The target was a WD40 repeat domain-containing protein from Streptomyces, possibly a single domain of it. Its binding site spanned several strands and their neighboring loops.

Target sequence: MVVISPDGTWLATGGDDGRVWIWDAATGRTTATLTGHTGSVTAVAISPDGTQLATVSNDRTVLIWDRSSGDLVTAMRTEGALRALKWTPGGDGLAAGGDLGLYLYDFDPGVQPTS

The binder was an antibody Fv with a heavy chain (HC) and a light chain (LC).

Starting sequences: VH: DVQLQESGPSLVKPSQTLSLTCSVTGDSIEFLFWSWIRKFPGNRLEYMGYVNHNDGATYNPSLKSRISITRDTSKNQYYLDLNSVTTEDTATYYCANNNLSYWGQGTLVTVSA VL: DIVLTQSPATLSVTPGNSVSLSCRASQSVDEVLHWYQQKSHESPRLLIKYANRLFSGIPSRFSGSGSGTDFTLSINSVETEDFGMYFCQQSYSDPYTFGGGTKLEIK

The predicted pose of the binder on its target:
Amino acid sequence: MVVISPDGTWLATGGDDGRVWIWDAATGRTTATLTGHTGSVTAVAISPDGTQLATVSNDRTVLIWDRSSGDLVTAMRTEGALRALKWTPGGDGLAAGGDLGLYLYDFDPGVQPTS
Amino acid sequence: DVQLQESGPSLVKPSQTLSLTCSVTGDSIEFLFWSWIRKFPGNRLEYMGYVNHNDGATYNPSLKSRISITRDTSKNQYYLDLNSVTTEDTATYYCANNNLSYWGQGTLVTVSA
Amino acid sequence: DIVLTQSPATLSVTPGNSVSLSCRASQSVDEVLHWYQQKSHESPRLLIKYANRLFSGIPSRFSGSGSGTDFTLSINSVETEDFGMYFCQQSYSDPYTFGGGTKLEIK
């Protein structure tokens, strides 16, 4: 699974080992790795402003990451495996789909940093 | 702010199990990966492993099957058990979050007869 | 395992001068390398993530550079609170590994 950032300068990939890799588009070098999933990453989506990533996995979770720090912002358990993921145009919500149907998640405006 | 605090014995006899607790405040351990690291005399650091949000764990192969990392989300604590210790396991033990940005203050554990 | 070799082992500097600390990896880790400071009787403190990204709350006199196998931590105008141990750490490949450290001490 590969997704390109809105400004085209970086990419994100999800693998079978549960790692999410961030790549520089110009050099092809890995610039970050997001370790959190315990099963295959089945979908990755970059927020419209490029500041967050959403990832879903066969581990039945959705993880939201801050792009710049690589920190986990929030996590959600799912009832079944999801394989499709897309941010709302405003970045305040997430649509996810899988064998059990379509799910819509809403988030509070803005990111709350962990202190 | 996230704070982590190690607790447990400071002295363990060879062949016994070293058992430590990490108490976490300011965030829930339900998600995120939660790590143990140790620092040997002479300043060598070793990443030991972590427990994940599905109660699975990943361990440094150097520790083989001697290590167990578990958690109890109702207490917001996670644990290190290191079996069959020797004097080579004498170290300062740290707990830390998954990206190692927050560390506990460390606890020295001496393995001695 | 990826071996991280730090040099020099000890670096003596007069406060106000600038220094550079080296970390060399046994194989490429791209940019997935981090820098920590540890002062006496304290736990490690994250300074730099992913080769060159300054962690929140760290003074701007700290900076990082490099990619692949060769990495540098730079401290502009060293202050007395900067003395202590510095470690690099990679999270590119399991298991995560640390460098052997560089001791920064007053000249």

Numbering is sequential along each chain, and residues without an HC or LC label belong to the target. All structures and binding outcomes described here were computed, not measured. Each design was compared with the baseline, the best design up to that point.

The first design, LC K49->L, was expected to be a far weaker binder and was dropped. This framework lysine had formed a salt bridge with D71 and a hydrogen bond to the S69 backbone. Leucine can do neither, which may explain why the antibody could no longer be placed reliably on the target.

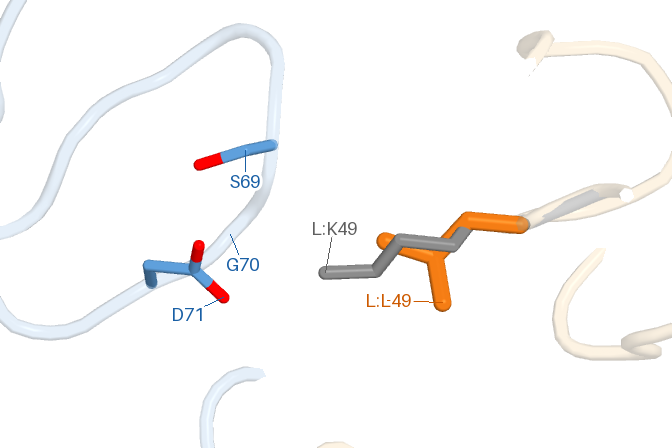
LC K49->L is laid onto the baseline pose, with the old side chain gray, the new one orange, and target S69, G70 and D71 blue. The close-ups each come from a single predicted structure, whose polar contacts are dashed; the description keeps to bonds found in a majority of the models.

HC S28->T/HC N52->R left predicted binding about the same and was not kept. Neither serine nor threonine at HC 28, in CDR-H1, engaged the target steadily. In CDR-H2, arginine rested against T38 as asparagine had, with no partner for its charge. HC F31 lost contact with M76.

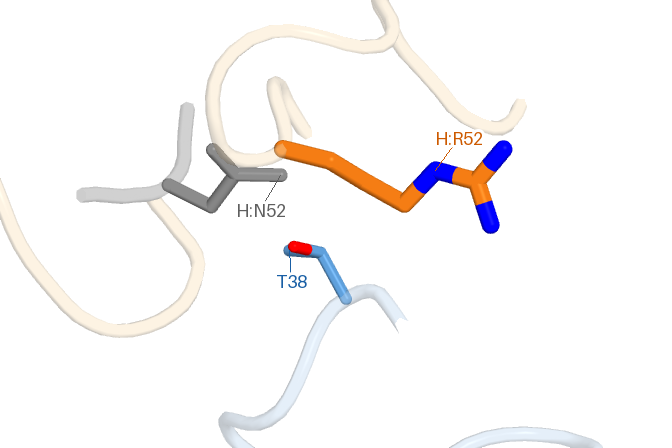
HC N52->R is shown beside target T38.

LC Y92->I, in CDR-L3, was expected to neither help nor hurt, so tyrosine stayed. Both residues hydrogen-bonded to R19 through their backbone and lay against W21. A bulky aliphatic side chain apparently served as well as a ring beside this tryptophan.

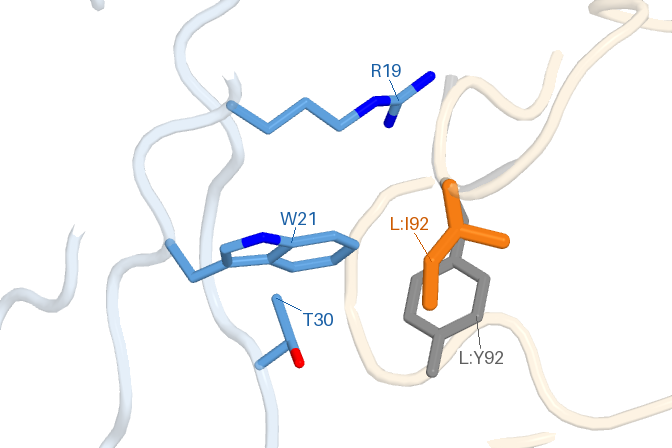
LC Y92->I is shown with target R19, W21 and T30.

HC E30->R/HC F31->Q brought a large predicted loss and was discarded. In CDR-H1, the glutamate had paired with R77, while the phenylalanine covered A75, M76 and R77. The variant had no dependable binding pose. Repulsion between arginines and loss of hydrophobic packing were both plausible causes, but could not be separated.

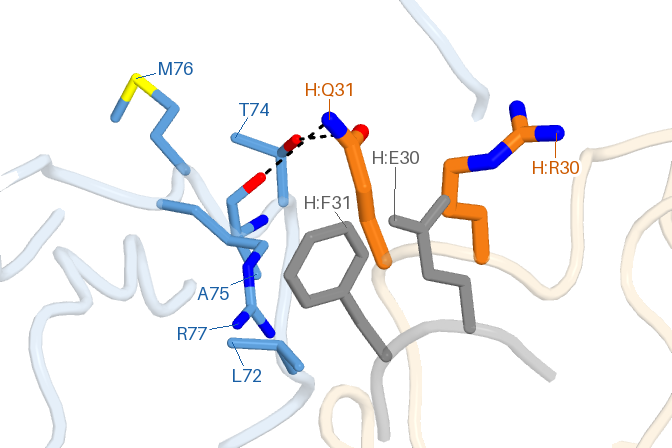
HC E30->R/HC F31->Q is shown near target A75, M76 and R77.

With HC Y102->N, predicted binding was essentially unchanged, and the baseline stood. Neither residue at this CDR-H3 position made lasting contact with the target, so there was probably little to gain or lose.

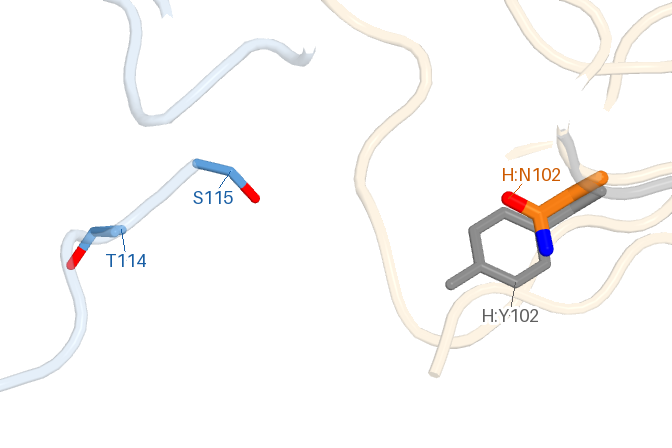
HC Y102->N is shown with target T114 and S115.

HC L32->G/HC F33->K, in CDR-H1, was predicted to bind about as tightly as the baseline and was set aside. Glycine gave up most of leucine's contact with L72. Lysine preserved phenylalanine's packing against T35 and G36 and added a hydrogen bond to T35, while HC N52 and HC N54 gained bonds to the backbones of G36 and D59, respectively. The polar gains may have offset the lost packing.

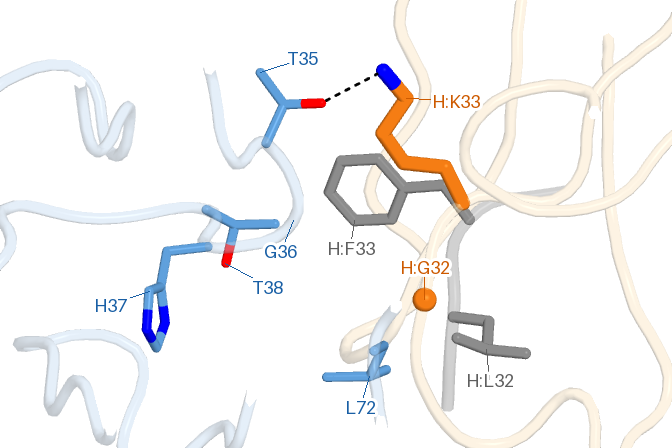
HC L32->G/HC F33->K is shown with target T35 through T38 and L72.

HC N52->R/LC V32->I was expected to be a stronger binder and became the baseline. In CDR-L1, valine had touched T30 and T33, whereas isoleucine lay along T30, T31 and A32. HC R52 kept the T38 contact, although hydrogen bonds from HC H53 to D59 and from HC N54 to T38 disappeared. Since the arginine had appeared earlier in a neutral pair, a better fit of the larger isoleucine seemed the likelier cause, though it was not tested alone.

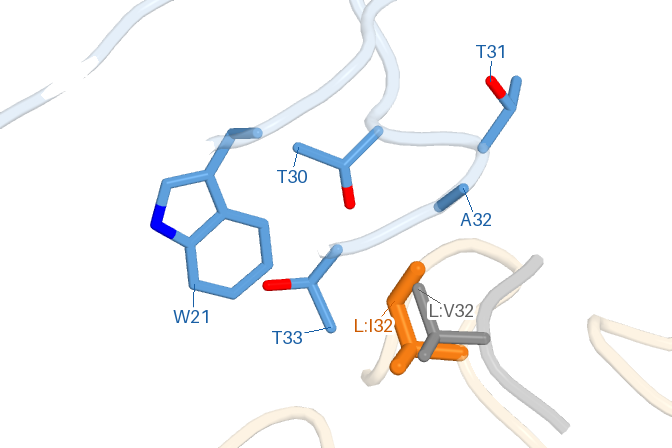
LC V32->I is shown with target W21 and T30 through T33.

HC E30->D made no appreciable difference to predicted binding, and glutamate was retained. The shorter aspartate kept the salt bridge to R77, exchanging packing against it for a backbone hydrogen bond. Elsewhere, HC H53 gained bonds to G36 and D59, while HC N98 lost its bond to T35. Charge seemed to matter more than length at HC 30.

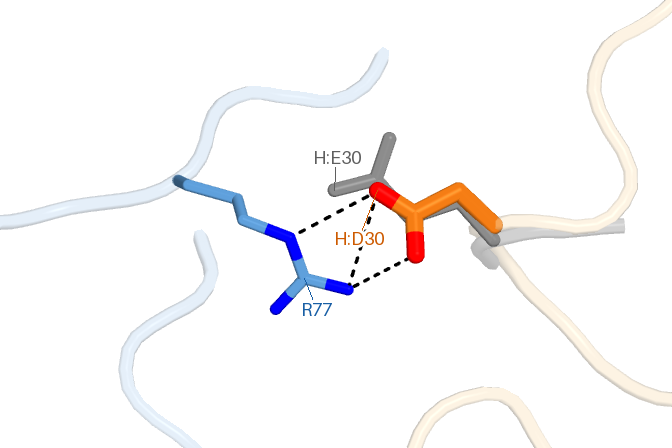
HC E30->D is shown beside target R77.

The prediction for HC L32->G/HC R52->N was level with the baseline, which stayed in place. Glycine lost leucine's packing against W65 and only grazed L72, while the restored asparagine still met T38. Nearby, HC H53 and HC N54 gained hydrogen bonds to R77 as some contacts with T35, G36 and T38 faded. This too suggested that arginine at HC 52 was dispensable.

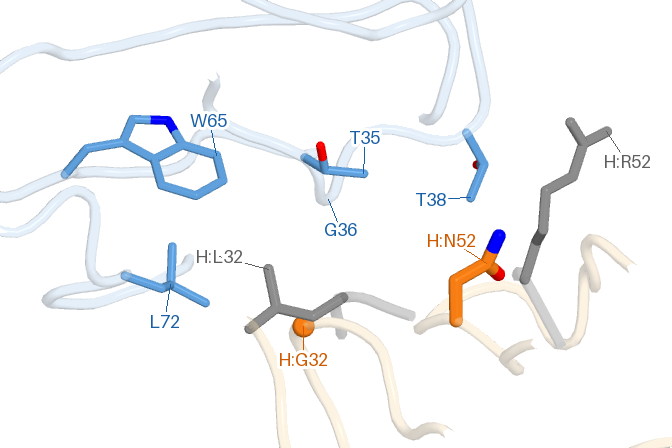
HC L32->G/HC R52->N is shown with target T35, G36, T38, W65 and L72.

HC N54->D gave a predicted gain and was carried forward. In the baseline, this CDR-H2 asparagine had no stable contact. Aspartate settled against T38, and neighboring HC H53 gained hydrogen bonds to D59 and the G36 backbone. The acid formed no salt bridge, so it may have worked by positioning the loop. However, the same histidine bonds had accompanied HC E30->D without a predicted benefit, making them an incomplete explanation.

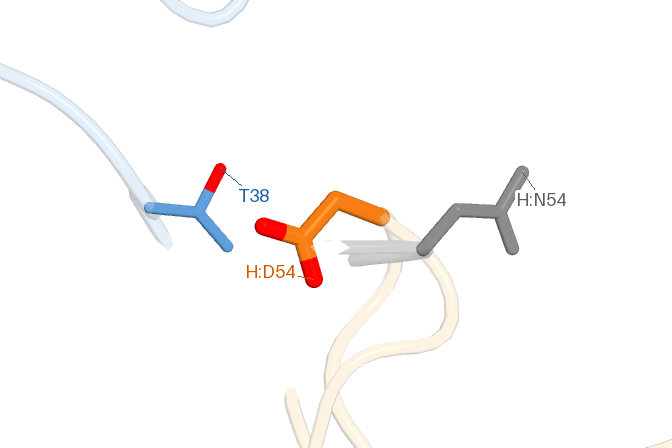
HC N54->D is shown beside target T38.

HC D27->F/LC Y92->T was predicted to bind far more weakly and was rejected. In CDR-H1, phenylalanine reached L72, where aspartate had made no regular contact. Threonine kept the backbone bond to R19 but lost W21, which both tyrosine and isoleucine had reached. That lost packing was a plausible cause, although the phenylalanine might also have disturbed its own loop.

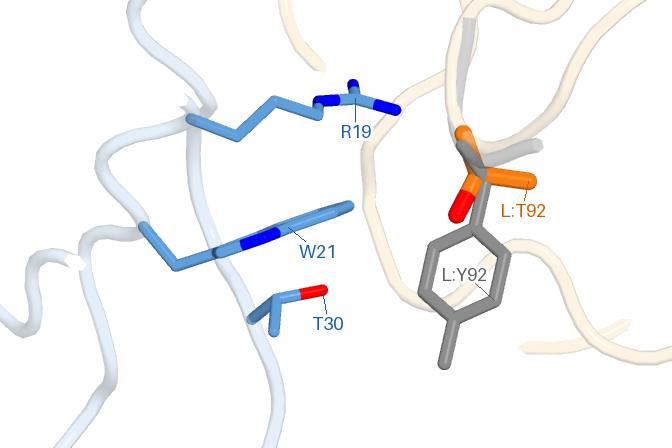
LC Y92->T is shown with target R19, W21 and T30.

HC D54->L/LC R53->Q was expected to hurt and was not adopted. Leucine lay against the acidic D59 instead of T38, and HC H53 lost its bonds to G36 and D59. In CDR-L2, arginine had hydrogen-bonded to the T31 and S68 backbones, while glutamine scarcely reached those residues. Removing a positive charge near R67 apparently did not compensate, and either replacement could have been responsible.

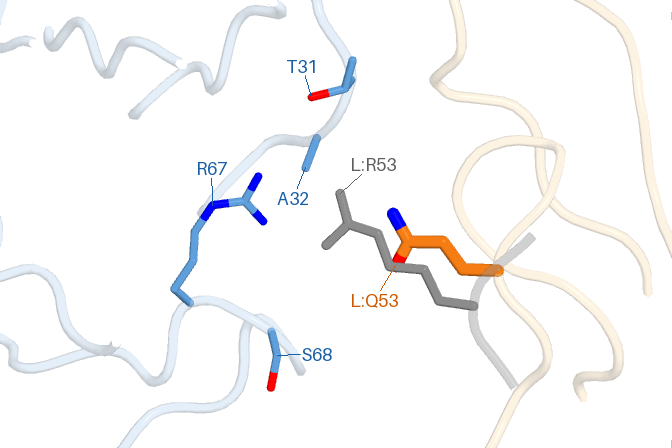
LC R53->Q is shown with target T31, A32, R67 and S68.

HC H53->R produced a predicted loss, so histidine stayed. Arginine kept the G36 bond and T38 contact, reached T61, and formed a salt bridge with D59 in place of histidine's packing and hydrogen bond. Meanwhile, HC E30 lost its backbone bond to R77 and HC L32 lost W65. The longer side chain may have unsettled CDR-H1, costing more than the salt bridge returned.

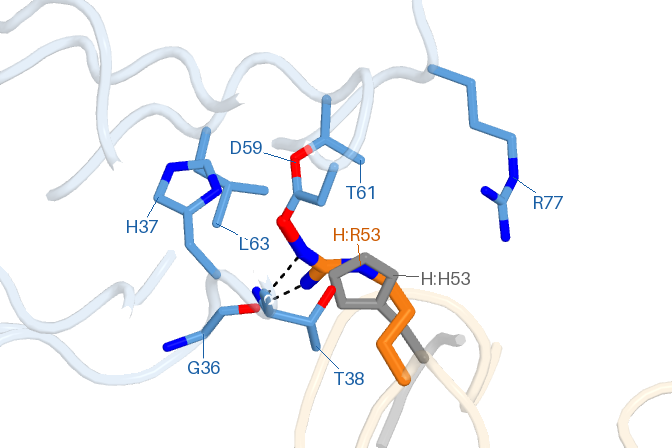
HC H53->R is shown among target G36, T38, D59, T61 and R77.

HC L32->G/LC E31->I was expected to be a much weaker binder and was dropped. Glycine again gave up W65 and most of L72. In CDR-L1, isoleucine touched T30 and T31 but lacked glutamate's backbone-to-backbone bond with T30. Adjacent LC D30 also lost its R29 packing and its bond to the T30 backbone. Because the glycine had been tolerated in other pairs, a shifted CDR-L1 was the likelier, though unproven, explanation.

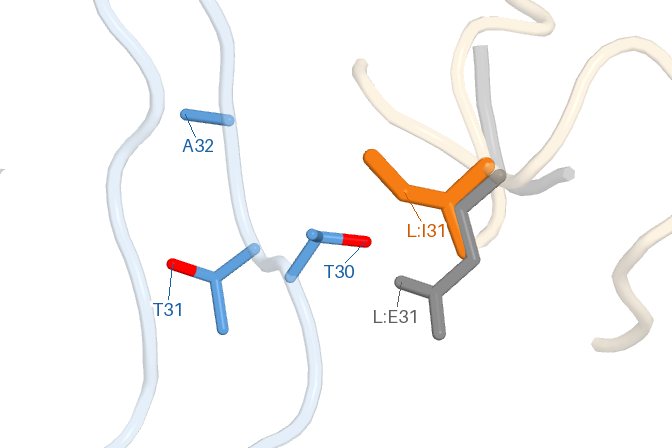
LC E31->I is shown near target T30, T31 and A32, with the baseline binder laid onto the new pose.

Weaker binding was predicted for LC E31->Q/LC I32->N, and the baseline held. Glutamine preserved glutamate's contacts with T30 and T31. Asparagine still touched A32 but traded isoleucine's other packing for hydrogen bonds to T30 and the T33 backbone. LC D94 gained a salt bridge to R19, and LC S67 lost its bond to R29. Removing water from a polar amide may have cost more than the new bonds repaid, though the lost glutamate charge could also have mattered.

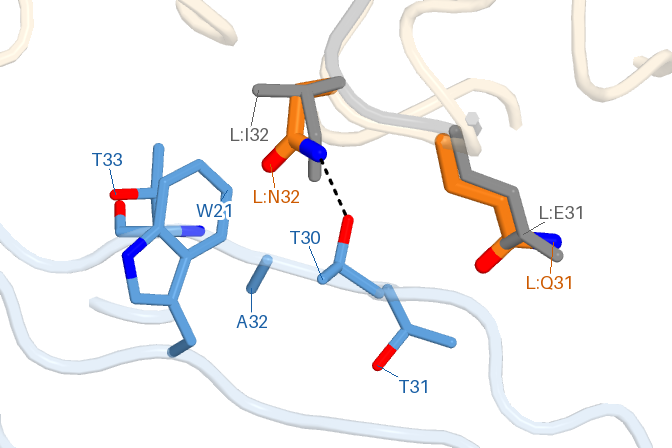
LC E31->Q/LC I32->N is shown with target W21 and T30 through T33.

LC K49->S/LC R53->L was expected to hurt greatly and was rejected. No trustworthy pose emerged. The original side chains had supplied the D71 salt bridge and hydrogen bonds to the S69, T31 and S68 backbones. Serine was probably too short to substitute, and leucine's side chain cannot hydrogen-bond. The result echoed LC K49->L, leaving the arginine's share unknown.

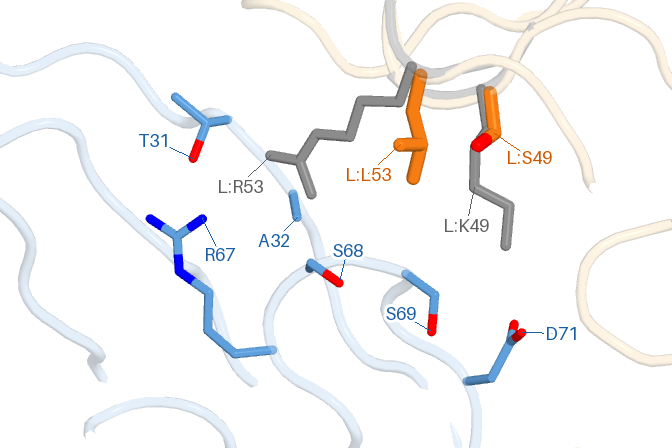
LC K49->S/LC R53->L is laid onto the baseline pose near target T31, R67, S68, S69 and D71.

The best design overall carried HC N52->R/HC N54->D/LC V32->I. It was predicted to bind far more tightly than the starting antibody, with a confidently modelled interface.

Final sequences: VH: DVQLQESGPSLVKPSQTLSLTCSVTGDSIEFLFWSWIRKFPGNRLEYMGYVRHDDGATYNPSLKSRISITRDTSKNQYYLDLNSVTTEDTATYYCANNNLSYWGQGTLVTVSA VL: DIVLTQSPATLSVTPGNSVSLSCRASQSVDEILHWYQQKSHESPRLLIKYANRLFSGIPSRFSGSGSGTDFTLSINSVETEDFGMYFCQQSYSDPYTFGGGTKLEIK

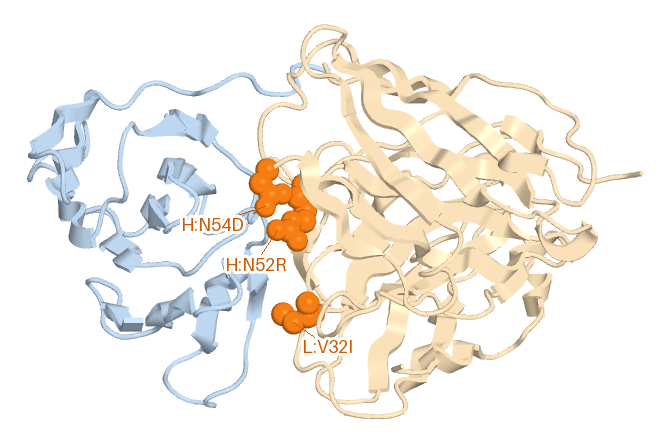
The whole final complex is shown with the target pale blue, the binder pale orange, and the side chains of HC N52->R/HC N54->D/LC V32->I as orange spheres.

On the light chain, the predictions favored lysine at LC 49, facing D71 and the S69 backbone. Less directly, they favored a branched hydrophobic residue such as isoleucine at LC 32, a side chain at LC 92 large enough to reach W21, and a long hydrogen-bond donor at LC 53. They also favored a polar residue at LC 31, as glutamate was, that preserved the backbone pairing with T30.

On the heavy chain, they favored histidine at HC 53 and aspartate at HC 54, beside G36, T38 and D59. An acid at HC 30 together with phenylalanine at HC 31 suited the surface around R77, while HC 28, HC 52 and HC 102 appeared tolerant. The changes to avoid were removing LC K49, putting arginine at HC 53 and, judging from paired replacements, reversing the charge facing R77 or making the packing residues at HC 31, LC 32 and LC 92 polar.